The target is a helix-turn-helix domain-containing protein from Xanthocytophaga, possibly just one domain of it: MDELLTYDQVAELLKVKKTTVKNWASLGKIPKTGIRGRFSRKAIEAWIEMQHVPSAIEIMKENLRNFKRK

Our starting binder is an antibody Fv: VH: EVKLVESGGGLVQPGGSLKLSCATSGFTFSDSIMYWVRQNSEKRLEWVAFIRPDGSQKFYADIVKGRFTISRDNAKNTLYLQMSRLKSEDTAMYYCTRINYPVDDDDDDDVLFSDWGQGTLVTVSA VL: DIQMTQTTSSLSASLGDRVTISCRASQDIDDDLNWYQQKPDGTVKLLIFYADNLASGVPSRFSGSGSGTDYSLTISNLEQEDIATYFCQQHDEDYSTFGGGTKLEIL

Predicted starting complex, target first:
């Protein structure tokens, strides 16, 4: 079973503000589950890998690679 | 200066149709979530519909689902609401509103922008 | 659907007072709550977003608080221009609902 993350957990994983994650969700720019405020870890990781490479996204990709996870 | 100007309201009979328009300027329309919100004679506010910036997803209040269609034309900076099978309960002032969510994780830029037009009156009466 | 309740529909206060307007959600909305001001002429302005963040250009005498299902708007040092109706709104990526409004009158 894929791990489901809250807004806070996504923000910590990506090293961004919780409000930034909420903004992305409201704009439809971050993959969501059908459950309010719950995100698939696998979908988030895939989403990051598929982003066009602006400087901010490059930094988030590096942070994700350095973050210890299973 | 941000401007949102609604038009297309008027008097219609029950069962009729209207199409509302909202002409916008002074902000990047294609970056904004756009909303229709209505206010009835009792001053209650009700979200009618909203549409994501690229038009990819549209969302409706249950009370209008199947009867109203929201759309946008990003080349013309214009929001639309097609209303069909109108009922007396749809009588309201219809507002065009926007919310512009920042996408960058900037420590100094936590500001969310929201603006409302002046509204266009829809009256559904026999 | 999530229902938003403002049990106080009308409230009177004096210039310089501090007032608190309450809003309750039927379920946890995780701070996805906005506050709006509607002036008597119909003009609507965003005051607070994400429960406690002050919108651009809004005086610091306005503040938001709360979490879970219970939220509040506080207005300190009331001024004549604060005569308005105040609405809370829950905002989800799929739908939105408003409270019934609280009309503030200044004696």
């Amino acid at each position: 079973m894929d791990e489901l993350l809250t807004y806070d957990q996504v923000a910590e994983l990506l090293k961004v503000k919780k409000t930034t994650v909420k903004n992305w969700a409201s704009l439809g720019k971050i993959p969501k589950t059908g459950i309010r405020g719950r995100f698939s870890r696998k979908a988030i990781e895939a989403w990051i890998e598929m982003q066009h490479v602006p400087s901010a996204i490059e930094i988030m990709k590096e942070n994700l690679r350095n973050f210890k996870r299973k | 200066e941000v401007k949102l100007v609604e038009s297309g309201g008027g008097l219609v009979q029950p069962g009729g149709s209207l199409k509302l328009s909202c002409a916008t300027s002074g902000f990047t329309f294609s970056d904004s979530i756009m909303y229709w919100v209505r206010q009835n004679s009792e001053k209650r506010l009700e979200w009618v519909a909203f549409i994501r910036p690229d038009g990819s997803q549209k969302f409706y209040a249950d009370i209008v689902k199947g009867r109203f269609t929201i759309s946008r034309d990003n080349a013309k900076n214009t929001l639309y609401l097609q209303m069909s099978r109108l009922k007396s309960e749809d009588t309201a002032m219809y507002y065009c509103t926007r919310i512009n969510y920042p996408v960058d994780d900037d420590d100094d830029d936590d500001v969310l922008f929201s603006d409302w037009g002046q509204g266009t009156l829809v009256t559904v009466s026999a | 659907d999530i229902q938003m309740t403002q049990t106080t529909s009308s409230l009177s206060a004096s210039l310089g007072d501090r007032v608190t307007i309450s809003c309750r959600a039927s379920q946890d909305i995780d701070d996805d709550l906005n506050w709006y001001q509607q002036k008597p002429d119909g003009t609507v302005k965003l005051l607070i977003f994400y429960a406690d963040n002050l919108a651009s250009g809004v005086p610091s005498r306005f503040s938001g608080s709360g979490s879970g299902t219970d939220y509040s708007l506080t207005i300190s040092n009331l001024e004549q221009e604060d005569i308005a109706t105040y609405f809370c709104q829950q905002h989800d990526e799929d739908y939105s609902t408003f409270g019934g409004g609280t009309k503030l009158e200044i004696l």

Residues are numbered sequentially along each chain, without an antibody numbering scheme. Binder residues carry the label VH or VL, and unlabelled ones are the target's. All the structures and outcomes we discuss are computed, not measured, and they may be mistaken.

The site is rich in positive charge. A helical stretch presents Thr19, Thr20, Lys22, Asn23, Trp24, Ser26 and Leu27, and the loops around it offer Lys17, Lys29, Lys32 and Arg36. VH lies along the helix and reaches Lys17, while acidic VL loops face Lys22, Lys32 and Arg36. Each variant is built on the current lead and compared with it.

We begin in CDR-H3 with VH Val103Lys, which is predicted to be harmless but no help. Lysine keeps valine's backbone hydrogen bond to Trp24 and its packing on Lys29, although neighbouring VH Pro102 loses a bond to Asn23. A backbone bond can survive a change of side chain, which may explain the tolerance. We keep valine.

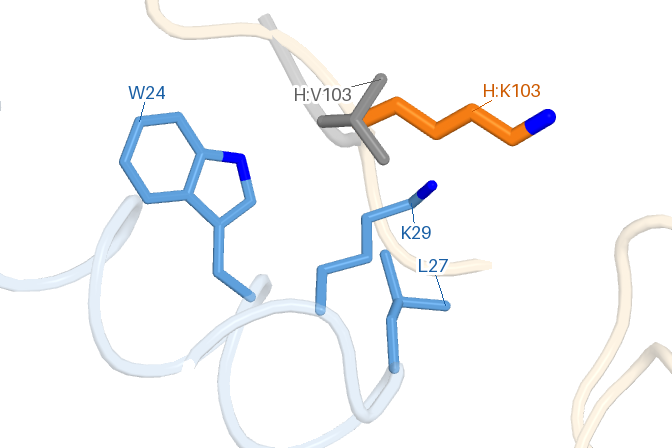
VH Val103Lys near Trp24, Leu27 and Lys29, with the old side chain gray, the new one orange and target residues blue. Only one of the repeated predictions is pictured each time, with dashes for its possible hydrogen bonds; a bond that most other predictions lack is treated as absent in the text.

Next come three CDR-H3 mutations, VH Tyr101Arg, Asp107Asn and Asp110Tyr, and computed binding goes down. In the lead, VH Tyr101 rests on Asn23, Ser26 and Leu27, VH Asp110 forms a salt bridge with Lys17, and VH Asp107 only grazes that lysine. The variant has no reliable placement, so its contacts are unknown. Removing two acids and adding an arginine plausibly suits this basic surface poorly.

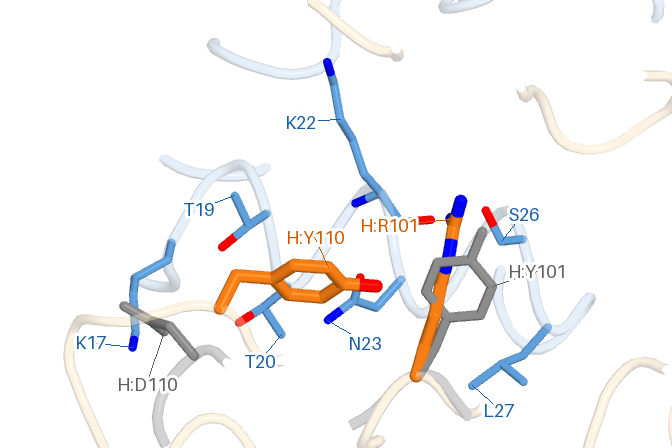
VH Tyr101Arg and Asp110Tyr, overlaid on the earlier pose, near Lys17, Asn23, Ser26 and Leu27.

VH Tyr101Asn, on its own, is predicted to be harmful. Again the complex is too uncertain to read, but now a single mutation is responsible. Asparagine is probably too small to replace the broad ring covering Asn23, Ser26 and Leu27.

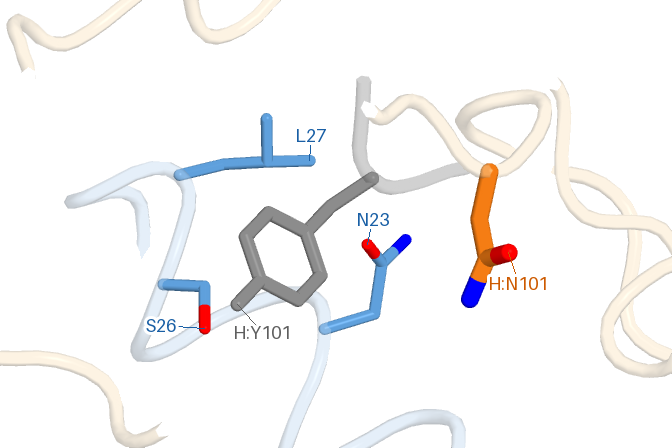
VH Tyr101Asn beside Asn23, Ser26 and Leu27.

Combining VH Arg52Trp and Tyr101Glu with VL Asp94Ser sends computed binding sharply down. VH Arg52, in CDR-H2, lies against Leu27 and Gly28 in the lead, and VL Asp94, in CDR-L3, just brushes Lys32. No dependable binding mode emerges. Losing the VH Tyr101 ring is one suspect, and forcing a rigid tryptophan against the end of the helix is another.

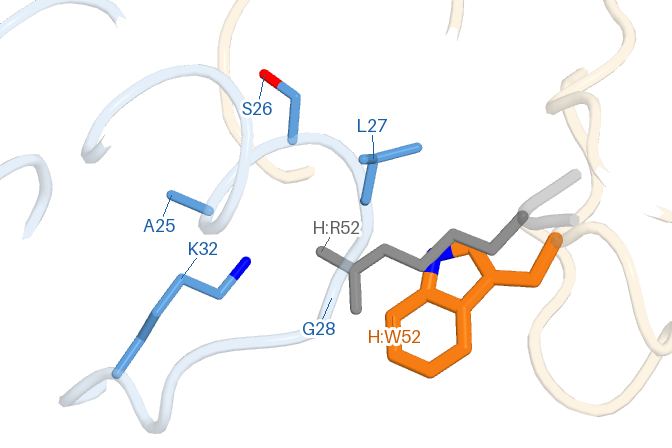
VH Arg52Trp, overlaid on the earlier pose, near Leu27, Gly28 and Lys32.

A variant with VH Arg52Tyr, Pro102Asn, Asp105Glu and Phe113Leu is predicted to be very harmful. In the lead's CDR-H3, VH Pro102 bonds to Asn23 through its backbone, VH Asp105 hydrogen-bonds to Thr20 and the Lys17 backbone, and VH Phe113 has no lasting contact. The variant cannot be placed with confidence. A looser loop, an overlong acid or a ring at VH 52 could each contribute.

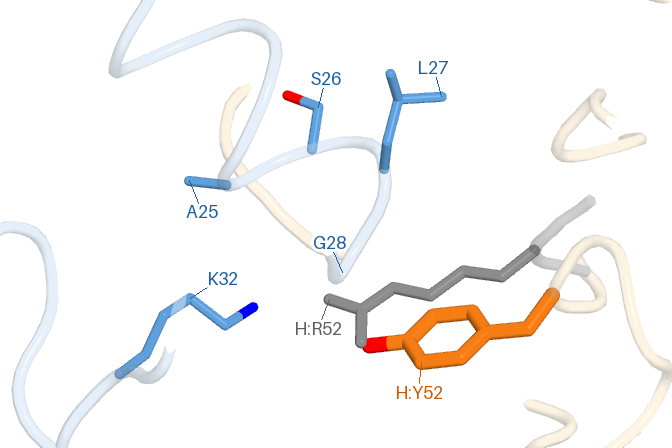
VH Arg52Tyr, overlaid on the earlier pose, near Leu27, Gly28 and Lys32.

Over in CDR-L1, VL Asp30Asn leaves computed binding about level. Salt bridges to Lys18 and Lys22 disappear, the backbone bond to Lys22 stays, and asparagine settles against Tyr7. New hydrogen bonds elsewhere may compensate, or those salt bridges may be worth little, as exposed ones often are. The starting design remains the current lead.

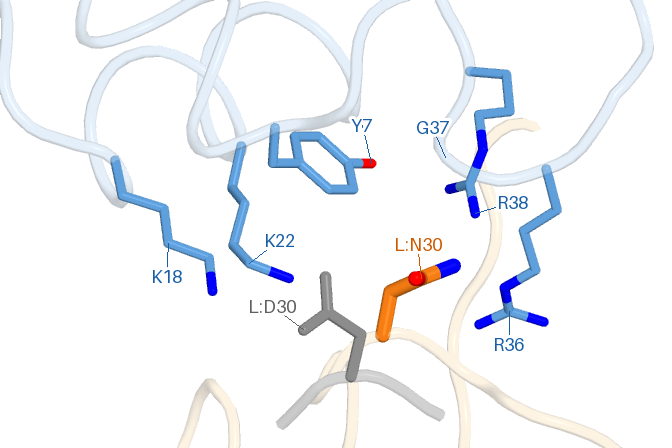
VL Asp30Asn among Tyr7, Lys18, Lys22 and Arg36.

Now take VH Val103Gln and Phe113Tyr with VL Asp32Glu and Glu93Pro. The set is predicted to be helpful. VH Gln103 keeps the Trp24 bond, hydrogen-bonds to Lys29 and touches Leu27. In CDR-L1, the longer VL Glu32 retains the Arg36 salt bridge and gives up the one to Lys22, but packs on Lys22 and Tyr7 and hydrogen-bonds to Tyr7. In CDR-L3, VL Pro93 trades a salt bridge with Lys32 for packing on Ala25 and Lys32. VH Tyr113 stays out of contact. Closer fit may outweigh the lost charge pairs, though no single mutation can take the credit. All four enter the current lead.

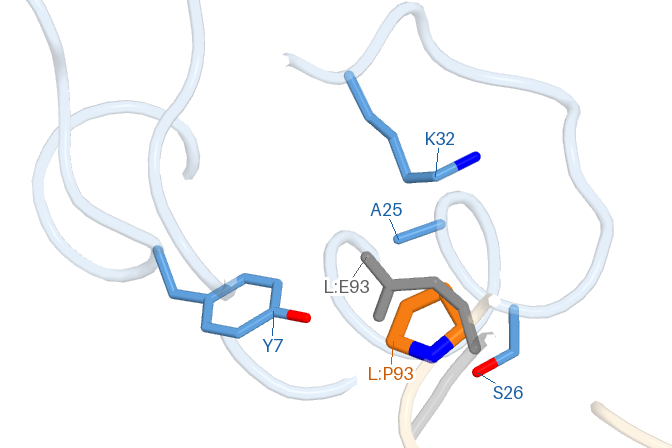
VL Glu93Pro with Tyr7, Ala25, Ser26 and Lys32.

With VH Arg52Lys alone, computed binding goes down. In this lead, arginine hydrogen-bonds to the backbone of both Ala25 and Ser26 and packs on Leu27 and Gly28. Lysine keeps only the Ser26 bond. The charge is the same, so the loss probably reflects arginine's broader, branched tip in this setting.

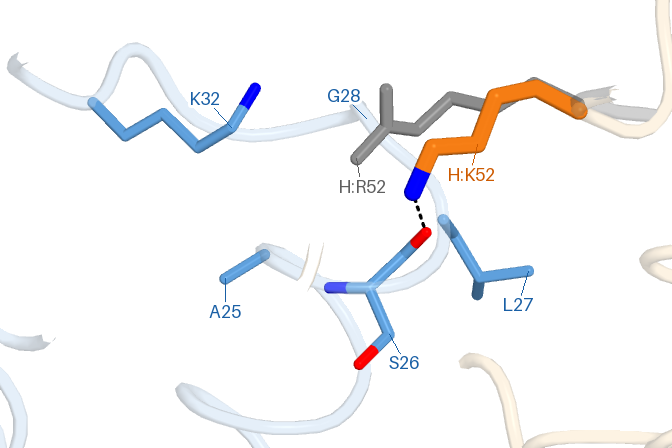
VH Arg52Lys near Ala25, Ser26, Leu27 and Gly28.

VH Ile33Tyr, Asp105Lys and Asp110Glu, together with VL Asp94Ala, are predicted to be strongly harmful. In the lead, VH Ile33 of CDR-H1 packs on Ser26 and Leu27, VH Asp110 holds Lys17 and Thr19, and VL Asp94 now pairs with Lys32. We get no trustworthy structure for the variant. Reversing the charge at VH 105, right beside Lys17, is a likely problem, but the other mutations may matter too.

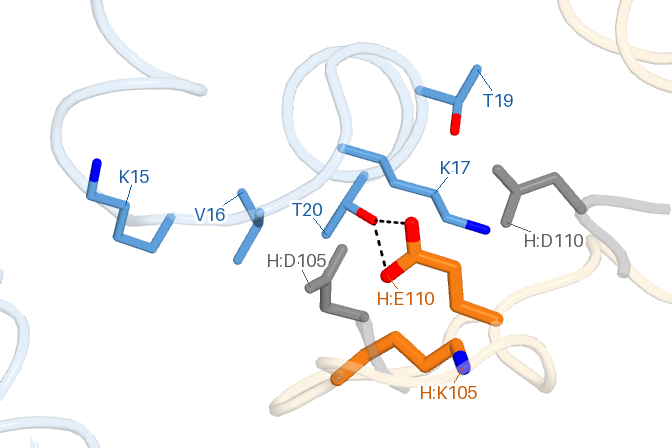
VH Asp105Lys and Asp110Glu near Val16, Lys17, Thr19 and Thr20.

Then we have VH Tyr101Leu and Asp107Glu with VL Ile29Gln and Asp92Gln, and computed binding drops steeply. The lead grips Arg36 with both VL Ile29 and VL Asp92, the latter through a salt bridge, while VH Asp107 has no stable contact. The variant's position is unresolved. It alters that grip and removes the VH Tyr101 ring, so two patches may suffer at once.

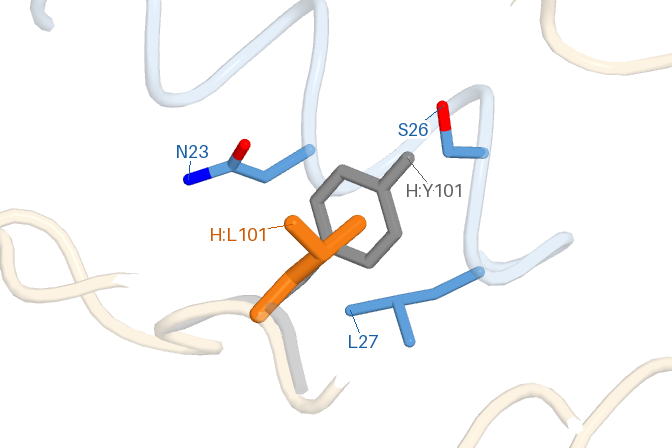
VH Tyr101Leu beside Asn23, Ser26 and Leu27.

For VH Pro53Arg, Asp105Ser and Leu112Ile, the predicted effect is harmful. VH Arg53 in CDR-H2 still packs on Leu27, and VH Ile112, like the leucine, hardly reaches Asn23. VH Ser105, however, keeps only the Val16 contact and loses both hydrogen bonds, to Thr20 and the Lys17 backbone. That is the most visible explanation, although VH Ile33 also slips off Ser26.

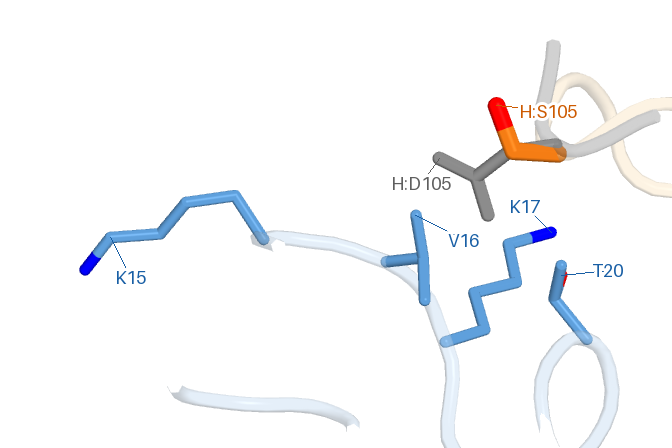
VH Asp105Ser with Lys15, Val16, Lys17 and Thr20.

Back in CDR-L1, VL Asp30Leu makes computed binding go up. Leucine gives up the Lys18 and Lys22 salt bridges, keeps the backbone bond to Lys22, and packs on Tyr7 and Arg36, while VL Ile2 loses touch with Arg36. Asparagine also reached Tyr7, in the earlier lead, without a gain. This suggests that the benefit comes from nonpolar bulk against the ring and the arginine's stalk. VL Leu30 joins the current lead.

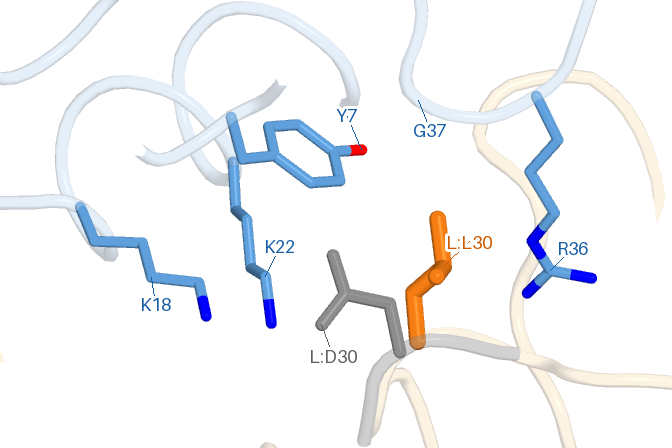
VL Asp30Leu among Tyr7, Lys18, Lys22 and Arg36.

The next variant carries VH Ser32Asn, Arg52Lys and Asp104Tyr, and it is predicted to be helpful. VH Asn32, in CDR-H1, makes no steady contact, just like the serine. VH Lys52 keeps the Ser26 backbone bond and packs there instead of on Leu27 and Gly28. VH Tyr104 skims Trp24 and Lys61, where aspartate skimmed Thr20. These contacts do not really explain the gain. Lysine alone was unfavourable in an earlier lead, so its companions or the changed background may be responsible. All three are carried forward.

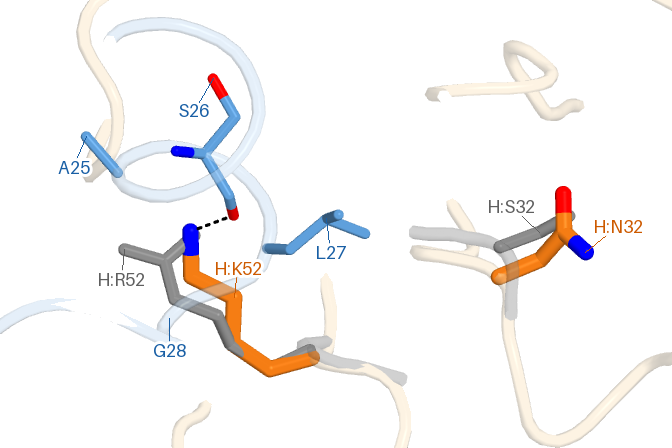
VH Arg52Lys and Ser32Asn near Ala25, Ser26, Leu27 and Gly28, with the old binder overlaid on the new pose.

Under VL Asp31Glu, Glu32Gln and Pro93Leu, computed binding goes down a long way. VL Gln32 still hydrogen-bonds to Tyr7, but its salt bridge to Arg36 becomes a neutral hydrogen bond, and the packing on Tyr7 and Lys22 goes. VL Leu93 loses Ala25, and VL Glu31 loses a faint contact with Lys22. VH Ile33 also comes off Ser26 and Leu27, so the disturbance appears to spread across both chains.

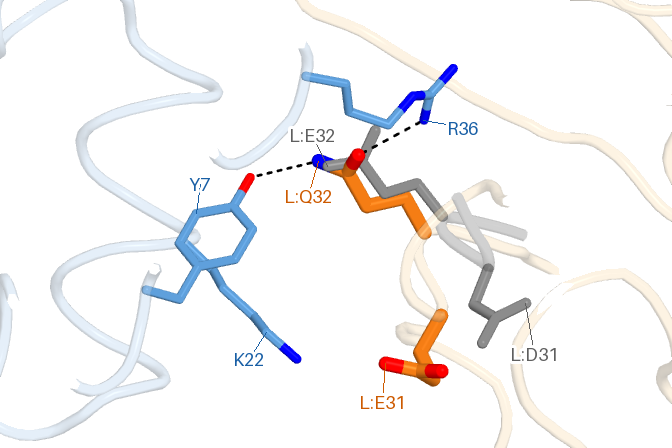
VL Glu32Gln and Asp31Glu near Tyr7, Lys22 and Arg36.

VH Ser114Asn, at the base of CDR-H3, is predicted to be harmless. Neither side chain engages the target. A few packing contacts appear elsewhere, with Leu27 and Leu64, but bring no clear gain, and serine stays.

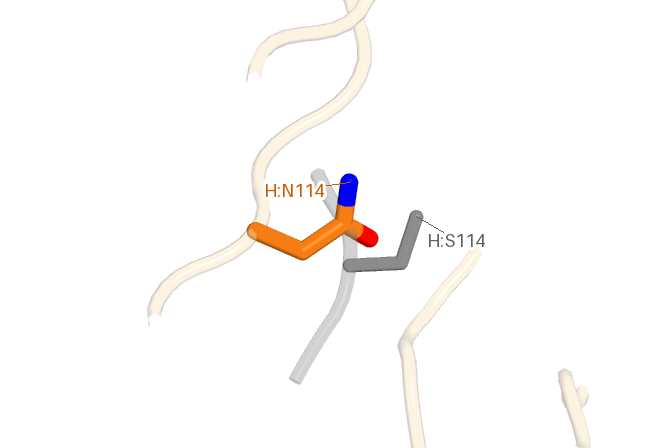
VH Ser114Asn, with no target residue close enough to draw.

With VH Ser56Arg in CDR-H2, computed binding is essentially unchanged. Neither residue holds a contact with the target, which presumably explains why the added positive charge is tolerated. The current lead stands.

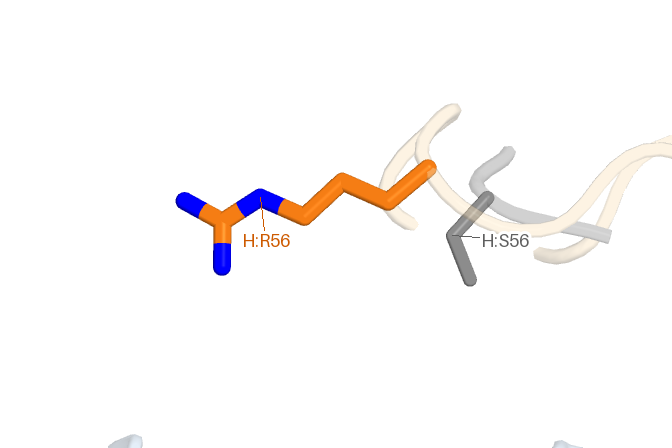
VH Ser56Arg, with no target residue within drawing range.

The best design therefore combines VH Ser32Asn, Arg52Lys, Val103Gln, Asp104Tyr and Phe113Tyr with VL Asp30Leu, Asp32Glu and Glu93Pro. It is predicted to bind far better than the start, with moderate confidence in the modelled interface.

Here is its sequence: VH: EVKLVESGGGLVQPGGSLKLSCATSGFTFSDNIMYWVRQNSEKRLEWVAFIKPDGSQKFYADIVKGRFTISRDNAKNTLYLQMSRLKSEDTAMYYCTRINYPQYDDDDDDVLYSDWGQGTLVTVSA VL: DIQMTQTTSSLSASLGDRVTISCRASQDILDELNWYQQKPDGTVKLLIFYADNLASGVPSRFSGSGSGTDYSLTISNLEQEDIATYFCQQHDPDYSTFGGGTKLEIL

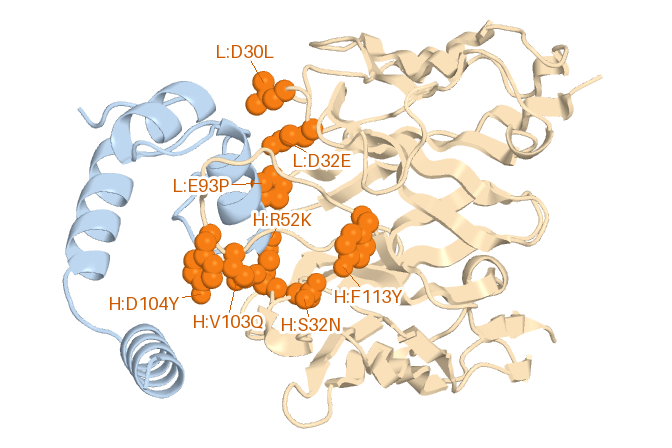
The final complex, with the target pale blue, the binder pale orange and side chains that differ from the start as orange spheres.

So what does this target want? The predictions favour a broad ring on Asn23, Ser26 and Leu27, supplied by VH Tyr101 and flanked by the compact, nonpolar VH Ile33 and Pro53. They favour acids with specific partners: VH Asp105 and Asp110 around Lys17, Thr19 and Thr20, VL Glu32 and Asp92 at Arg36, and VL Asp94 at Lys32. Much of that evidence comes from combined mutations, as does the support for VH Gln103 at Lys29 and VL Pro93 at Ala25.

Yet a basic target does not need an acid everywhere, and at VL 30 the predictions prefer leucine against Tyr7 and Arg36. At VH 52 a long, flexible hydrogen-bond donor fits, with the choice of arginine or lysine apparently depending on context. The predictions argue against replacing VH Tyr101 or stripping the well-paired acids and, less directly, against rings at VH 33 or 52. Packing is best added where it leaves those anchors in place.